The target is the arginine repressor from Weissella.

Target sequence: MPSKKQQRQALILDIIANETVNSQDGLMRALNDAGVQVTQATVSRDLNELRLVRQLNQQGELTYQSLDTDVDDEHFQVNPSQTRLITSIEVIEFMIVVKTANSNGNRVAALIDEANFEQIVGTLAGHDTIFVMTHSAEEAKIVSQQMQSWL

Starting binder sequence: SEIEKDVPYYDDFKPNYELLKNDPEEFQKIYRLKPVSKELLEKFREFFIKVFDELLEEYLRKNQ

Predicted complex (target, then binder):
Amino acid sequence: MPSKKQQRQALILDIIANETVNSQDGLMRALNDAGVQVTQATVSRDLNELRLVRQLNQQGELTYQSLDTDVDDEHFQVNPSQTRLITSIEVIEFMIVVKTANSNGNRVAALIDEANFEQIVGTLAGHDTIFVMTHSAEEAKIVSQQMQSWL
Amino acid sequence: SEIEKDVPYYDDFKPNYELLKNDPEEFQKIYRLKPVSKELLEKFREFFIKVFDELLEEYLRKNQ
């Protein structure tokens, strides 16, 4: 049987596929209307895990979209065609601050999650910024060096 | 929560910021952080609050 998390994330995907949702508050309301009570923190993490970002669609509406469908971006943004996802990596003590090209924060965070670093305690992703927590400055340097090889 | 005025990346981190600021143990549970010491969790909280406050100030300055 799917877990409560799996059921919630499946519902999120269904909501964004069938509705125009342009904010975390809007997504929370749609989830609540479907009978799922969640915090904004849970929704924020779900969006990150599902690799969903806010982008303009073909009608010029801001919606949540999967990174796997970003090939259509040429109409309303300059598309550098995968030349660069990460624009900078800075280590600050036990934290790594990763900057990405516009609208690629969740995509890069998903790559980091797939790499499954033991040194990473957790990540927080935004539109173009990812905060990566490690246990120590030494671990942050180790992880950041590997992340730089992805450039 | 409307698109143009609330699209700033502030909204992406606001739930994380408020939960971590007010209830770091619940933050650790909800975001399923790997086990860490209470000292490290507090260092993370202090770091993120400082960074988030700087992001908020930058956002306000750019959107005047």
């Amino acid at each position: 049987m799917p877990s409560k998390k799996q059921q919630r994330q499946a519902l999120i995907l269904d909501i964004i596929a069938n509705e125009t949702v342009n904010s975390q508050d809007g997504l929370m309301r749609a989830l609540n209307d479907a009978g799922v009570q969640v915090t904004q923190a849970t929704v924020s993490r779900d969006l990150n895990e599902l690799r969903l970002v806010r982008q303009l669609n073909q009608q010029g509406e801001l919606t949540y979209q999967s990174l796997d469908t970003d090939v259509d971006d040429e109409h309303f943004q300059v598309n550098p065609s995968q030349t660069r996802l990460i624009t900078s990596i800075e280590v600050i003590e036990f934290m790594i601050v990763v900057k990405t090209a516009n609208s690629n924060g969740n995509r890069v965070a998903a790559l980091i999650d797939e790499a499954n670093f033991e040194q990473i305690v957790g990540t927080l992703a935004g539109h173009d910024t990812i905060f990566v927590m490690t246990h120590s400055a030494e671990e942050a340097k180790i992880v950041s060096q590997q992340m730089q090889s992805w450039l | 929560s409307e698109i143009e005025k609330d699209v700033p990346y502030y909204d992406d981190f606001k739930p994380n910021y408020e939960l971590l600021k007010n209830d770091p143990e619940e933050f650790q549970k909800i975001y399923r952080l790997k086990p860490v010491s209470k000292e490290l969790l507090e260092k993370f909280r202090e770091f993120f609050i400082k960074v988030f406050d700087e992001l908020l100030e930058e956002y306000l300055r750019k959107n005047q």

All structures and binding outcomes here are predicted by computation, not measured.

## Round 1: F44Y

F44Y yields a binder predicted to grip the target more firmly than the starting design. In binder helix 3, F44 lies against target F94, M95 and M133. Tyrosine trades M95 for target V121 and hydrogen-bonds to the backbone of target T134 as the pose shifts. The gain plausibly comes from adding a polar anchor while retaining the ring. This variant becomes the running best.

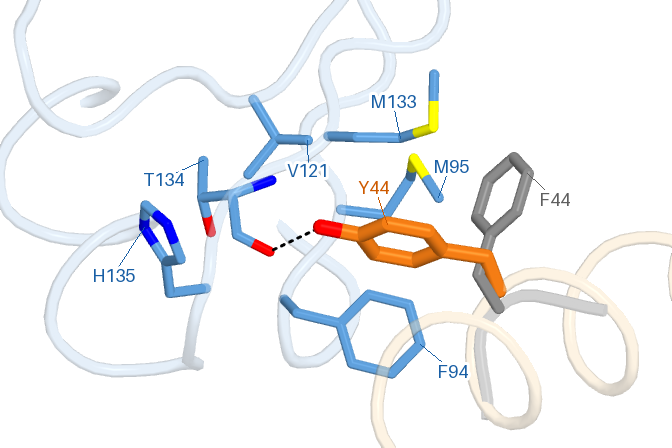
F44Y near target F94, M133 and T134, with the old binder overlaid on the new pose, the old side chain gray, the new one orange and target residues blue. In every panel, a dashed line is a polar contact in that particular model; a bond that most other predictions lack is treated as absent in the text.

## Round 2: Y44V

The Y44V variant is dropped, with far weaker predicted binding than the running best. No reliable pose emerges, so contacts cannot be compared. Valine is probably too short to span target F94, V121 and M133, and it has no hydroxyl to offer T134.

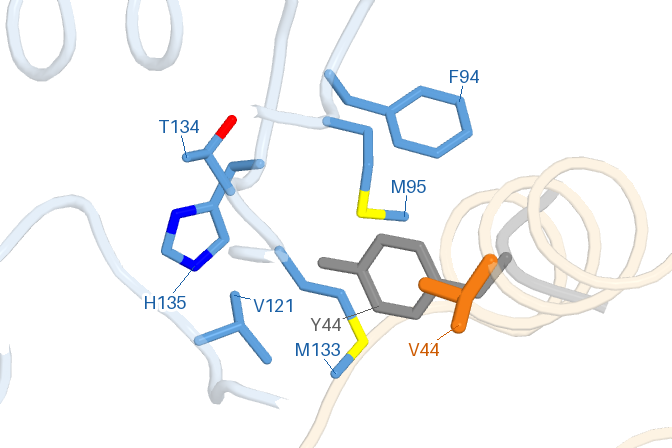
Y44V overlaid on the earlier pose, near target F94, V121, M133 and T134.

## Round 3: L33F

Under L33F, interaction with the target is expected to be essentially unaffected. Binder loop residue L33 contacts target V121 and M133, and phenylalanine extends this to G122, T123 and L124. The pose shifts, and target F131 loses binder F47 while gaining binder Y9. The wider contact brings no net benefit in this design, so leucine stays.

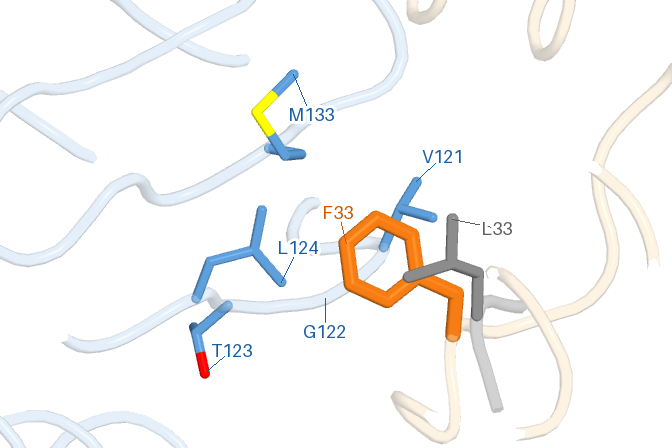
L33F beside target V121 through L124 and M133.

## Round 4: R32Y

R32Y yields a binder modelled to hold the target less firmly than the running best. R32, in the binder loop, has no consistent partner, and tyrosine only grazes target V121. In the altered pose, binder Y44 leaves target V121 and binder F47 leaves target F131. The ring appears to disturb more packing than it adds, and R32 is retained.

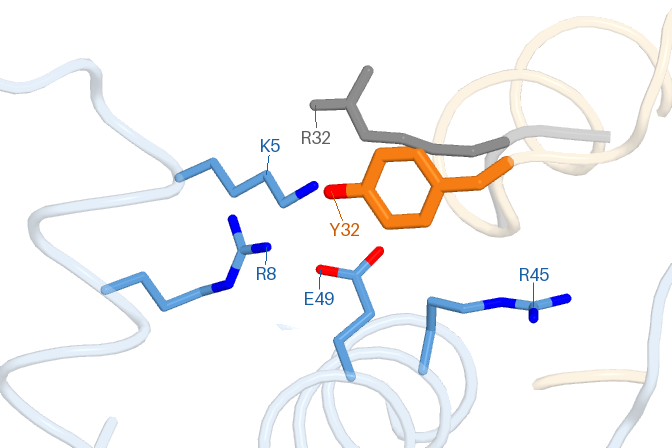
R32Y with target K5, R8, R45 and E49, the old binder overlaid on the new pose.

## Round 5: F48A

The F48A variant is discarded, as it is predicted to bind far worse. In binder helix 3, F48 covers target M95, L124 and F131, whereas the alanine variant cannot be placed with confidence. A methyl group presumably leaves this hydrophobic patch unfilled.

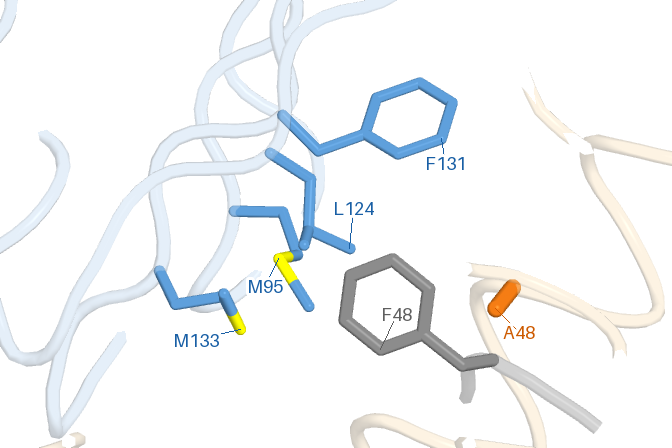
F48A with target M95, L124, F131 and M133.

## Round 6: D6L

Under D6L, interaction with the target is predicted to be favoured. In binder helix 1, D6 only brushes target K99, while leucine settles against target I92, M95 and F131. A nonpolar side chain likely suits this hydrophobic strand surface better than a carboxylate, which is costly to bury.

The pose also shifts: binder I3 meets target E93, and binder K5 contacts target I92 and forms a salt bridge with target E90, although binder N16, L33 and K43 give up some packing. D6L joins F44Y in the running best.

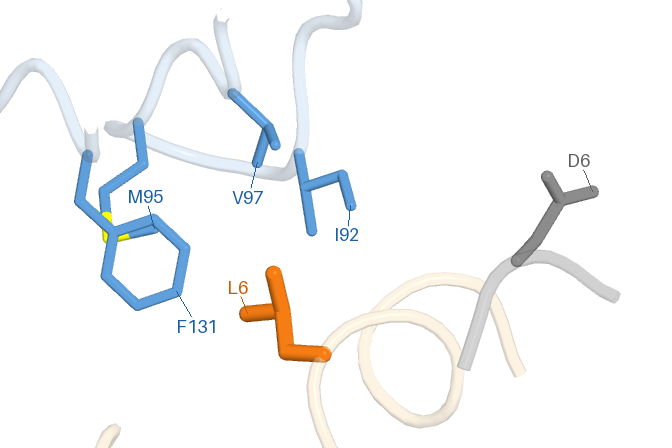
D6L with target I92, M95, V97 and F131, the old binder overlaid on the new pose.

## Round 7: L6Y

L6Y gives a looser predicted grip than the running best. Tyrosine keeps target I92, reaches V97 and makes a backbone hydrogen bond to T129, but abandons M95 and F131. The binder repositions, and its I3 and K5 lose packing. The larger ring seems to fit this site less well than leucine, which stays.

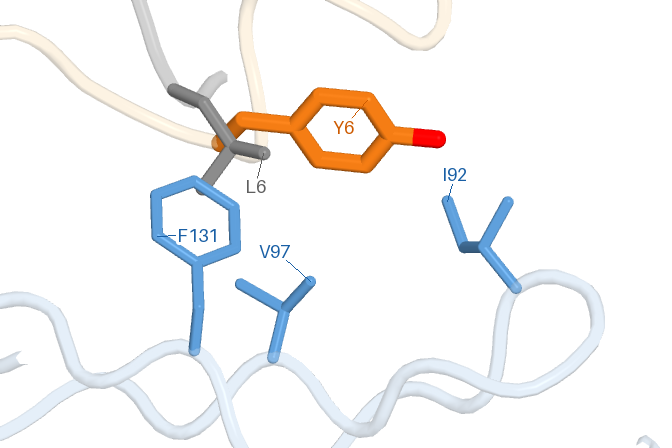
L6Y with target I92, V97 and F131, the old binder overlaid on the new pose.

## Round 8: L33H

The L33H variant is dropped, with much poorer computed binding. Leucine rests on target V121 and G122, whereas histidine, in a changed pose, only skims target D113. Neighbouring binder K34 loses its hydrogen bond to the target F117 backbone and its packing against I120 and V121. A polar ring on this nonpolar surface may dislodge the loop.

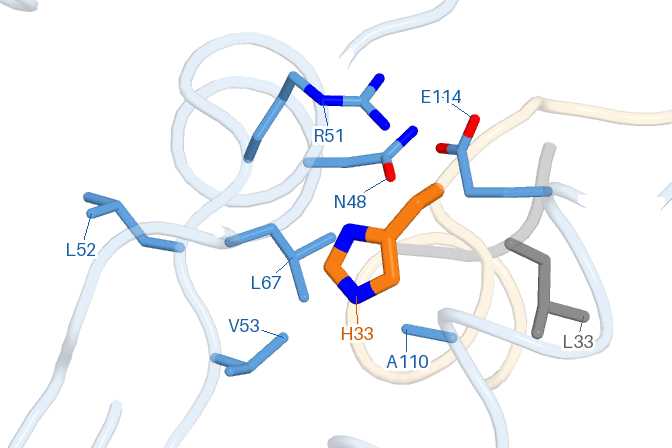
L33H with target N48, R51, A110 and E114, the old binder overlaid on the new pose.

## Round 9: F47M

Under F47M, interaction is predicted to be strongly disfavoured. In binder helix 3, both side chains touch target E93, F94 and M95, and some packing is even gained elsewhere, so the contacts do not explain the loss. A rigid ring may fit here better than a flexible chain. F47 is retained.

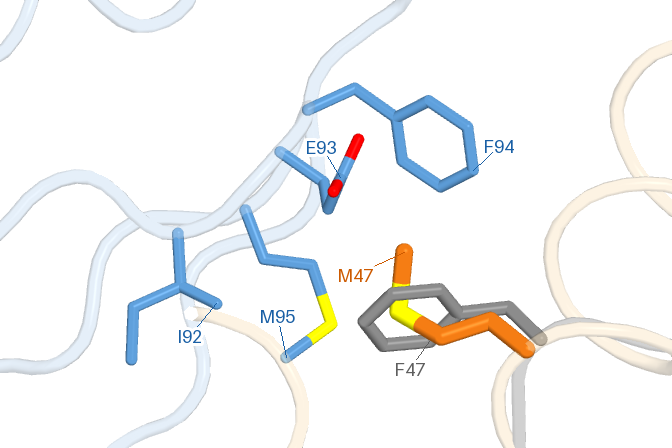
F47M beside target I92 through M95.

## Round 10: F27L

F27L yields a binder expected to grip far less firmly than the running best. In binder helix 2, F27 reaches target L124, but leucine finds no lasting contact. Binder I3 and K5 also lose packing, and binder D12 loses its hydrogen bond to the target H127 backbone. This suggests that F27, which is kept, also helps position helix 1.

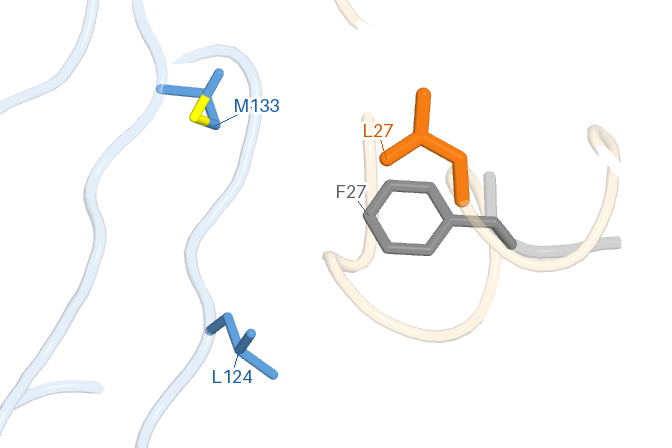
F27L with target L124 and M133.

## Round 11: L33V

The L33V variant is set aside, as it is modelled to bind far worse. Valine keeps target V121 but loses G122. Binder R32 gains a backbone hydrogen bond with target T123, yet binder F13 leaves target L124, and binder I3 leaves target E93. The shorter side chain probably covers too little of the target strand.

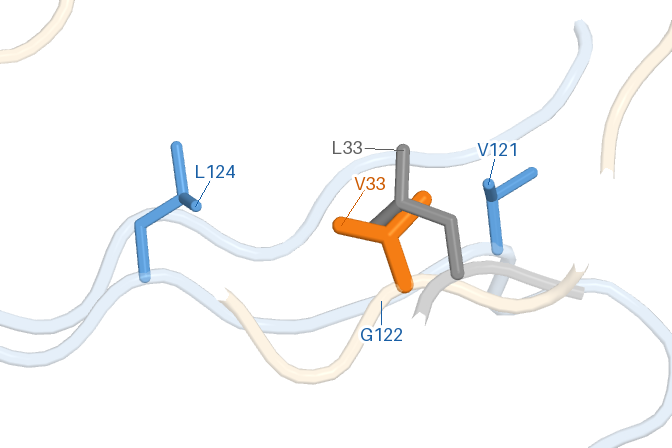
L33V with target V121, G122 and L124.

## Round 12: F48W

Under F48W, the computed interaction is heavily disfavoured. Tryptophan keeps the phenylalanine's contacts with target M95 and F131 and adds L124. However, the pose moves, binder I3 and K5 lose packing, and binder D12 no longer hydrogen-bonds to target H127. The bulkier ring may push helix 1 out of place, and F48 stays.

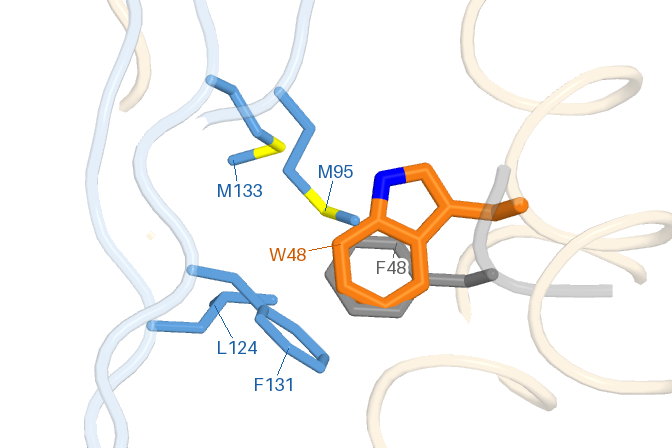
F48W with target M95, L124, F131 and M133, the old binder overlaid on the new pose.

## Round 13: K34W

K34W produces a far weaker predicted hold than the running best. In the binder loop, K34 hydrogen-bonds to the backbone of target F117 and I120, lies along I120 and V121, and pairs its own backbone with V121. The tryptophan variant has no dependable pose. A rigid indole probably cannot replace lysine's slender chain and terminal amine, and the swap is not kept.

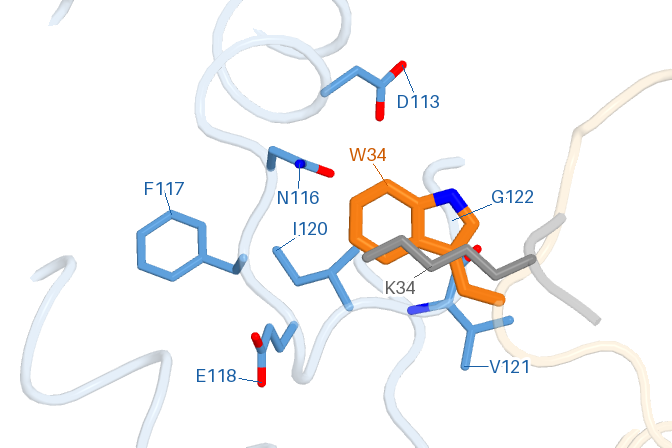
K34W overlaid on the earlier pose, near target F117, I120 and V121.

## Round 14: F27Y

The F27Y variant is dropped, with much worse binding predicted. The ring moves from target L124 to M133 as the pose changes. Binder L6 exchanges target M95 for V97, and binder I3 and K5 lose packing. Unlike the hydroxyl of binder Y44, this one finds no hydrogen-bond partner on the target, which may make it costly to accommodate.

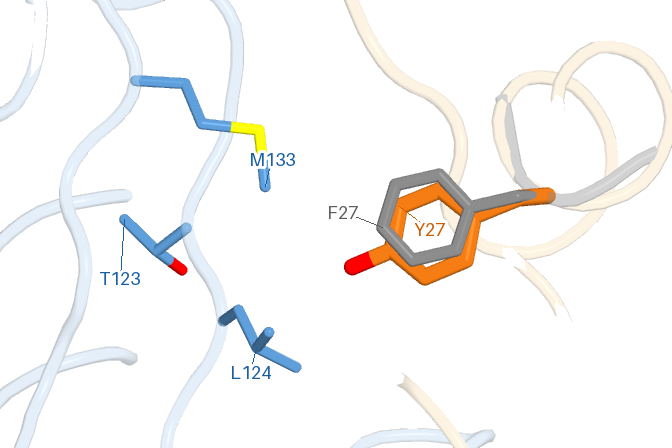
F27Y with target T123, L124 and M133, the old binder overlaid on the new pose.

## Round 15: L33F

Under L33F, interaction with the target is now predicted to be favoured. Leucine touches only target V121 and G122, while phenylalanine also covers T123, L124 and M133. Binder N16, K43 and F48 gain packing, although binder K5 leaves target I92.

The same swap is neutral in round 3, and the two backgrounds differ only by D6L. The benefit therefore appears to depend on binder L6, perhaps because the ring restores the contact with target M133 that position 33 loses in that pose. The swap is carried forward.

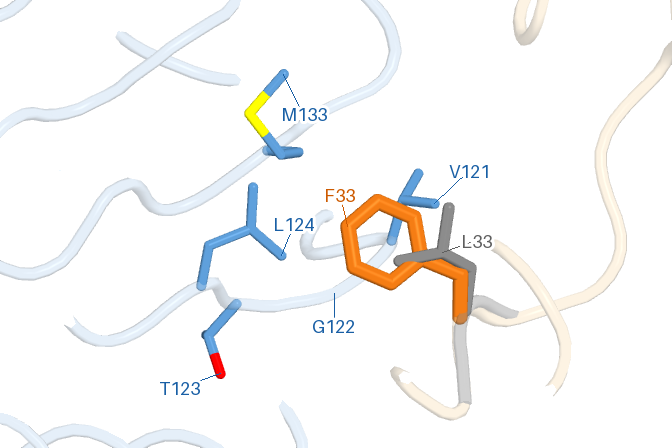
L33F with target V121, G122, T123, L124 and M133.

## Round 16: F48L

F48L yields a binder predicted to grip far less firmly than the running best. Phenylalanine contacts target M95, F131 and M133, whereas leucine scarcely reaches M95, and binder I3 loses target E93. Together with the alanine and tryptophan results, this suggests that the site requires a particular size and shape as well as hydrophobicity. F48 is retained.

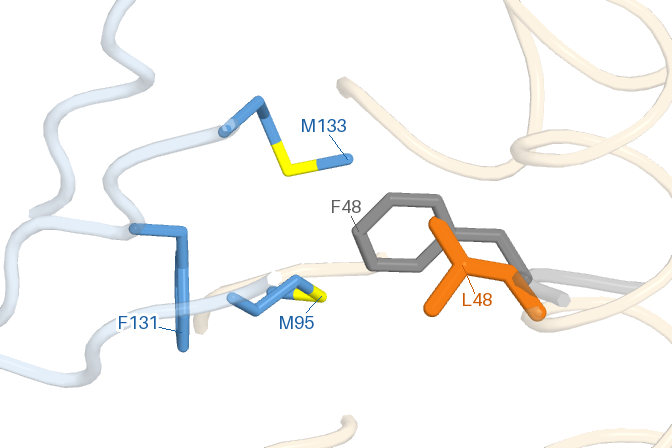
F48L with target M95, F131 and M133.

## The best design and what the predictions favour

The best design is D6L+L33F+F44Y. Its interface is modelled with confidence, and it is predicted to bind far better than the start.

Final binder sequence: SEIEKLVPYYDDFKPNYELLKNDPEEFQKIYRFKPVSKELLEKYREFFIKVFDELLEEYLRKNQ

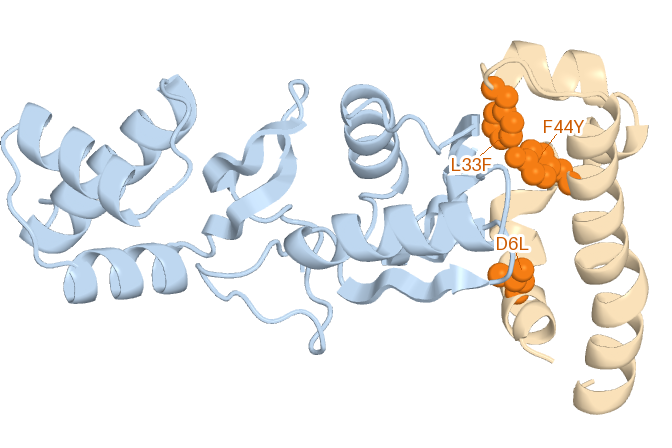
The final complex, with the target pale blue, the binder pale orange and the side chains of D6L+L33F+F44Y as orange spheres.

The predictions favour a binder that covers the target's hydrophobic strand surface, formed by I92, M95, V121, L124, F131 and M133, with closely fitted side chains. On the binder, that means leucine at position 6 and phenylalanine at 27, 47 and 48, with phenylalanine also preferred at 33 once L6 is present. Binder Y9, F13 and Y31 contact the same surface, but their contributions are untested.

Polar groups are favoured where they meet the target's backbone, as binder Y44 does at target T134 and binder K34 does at target F117 and I120. The predictions argue against smaller side chains at binder positions 27, 33, 44, 47 and 48, against tyrosine at 6 or 32 and tryptophan at 34 or 48, and against polar rings without a hydrogen-bond partner at 27 or 33.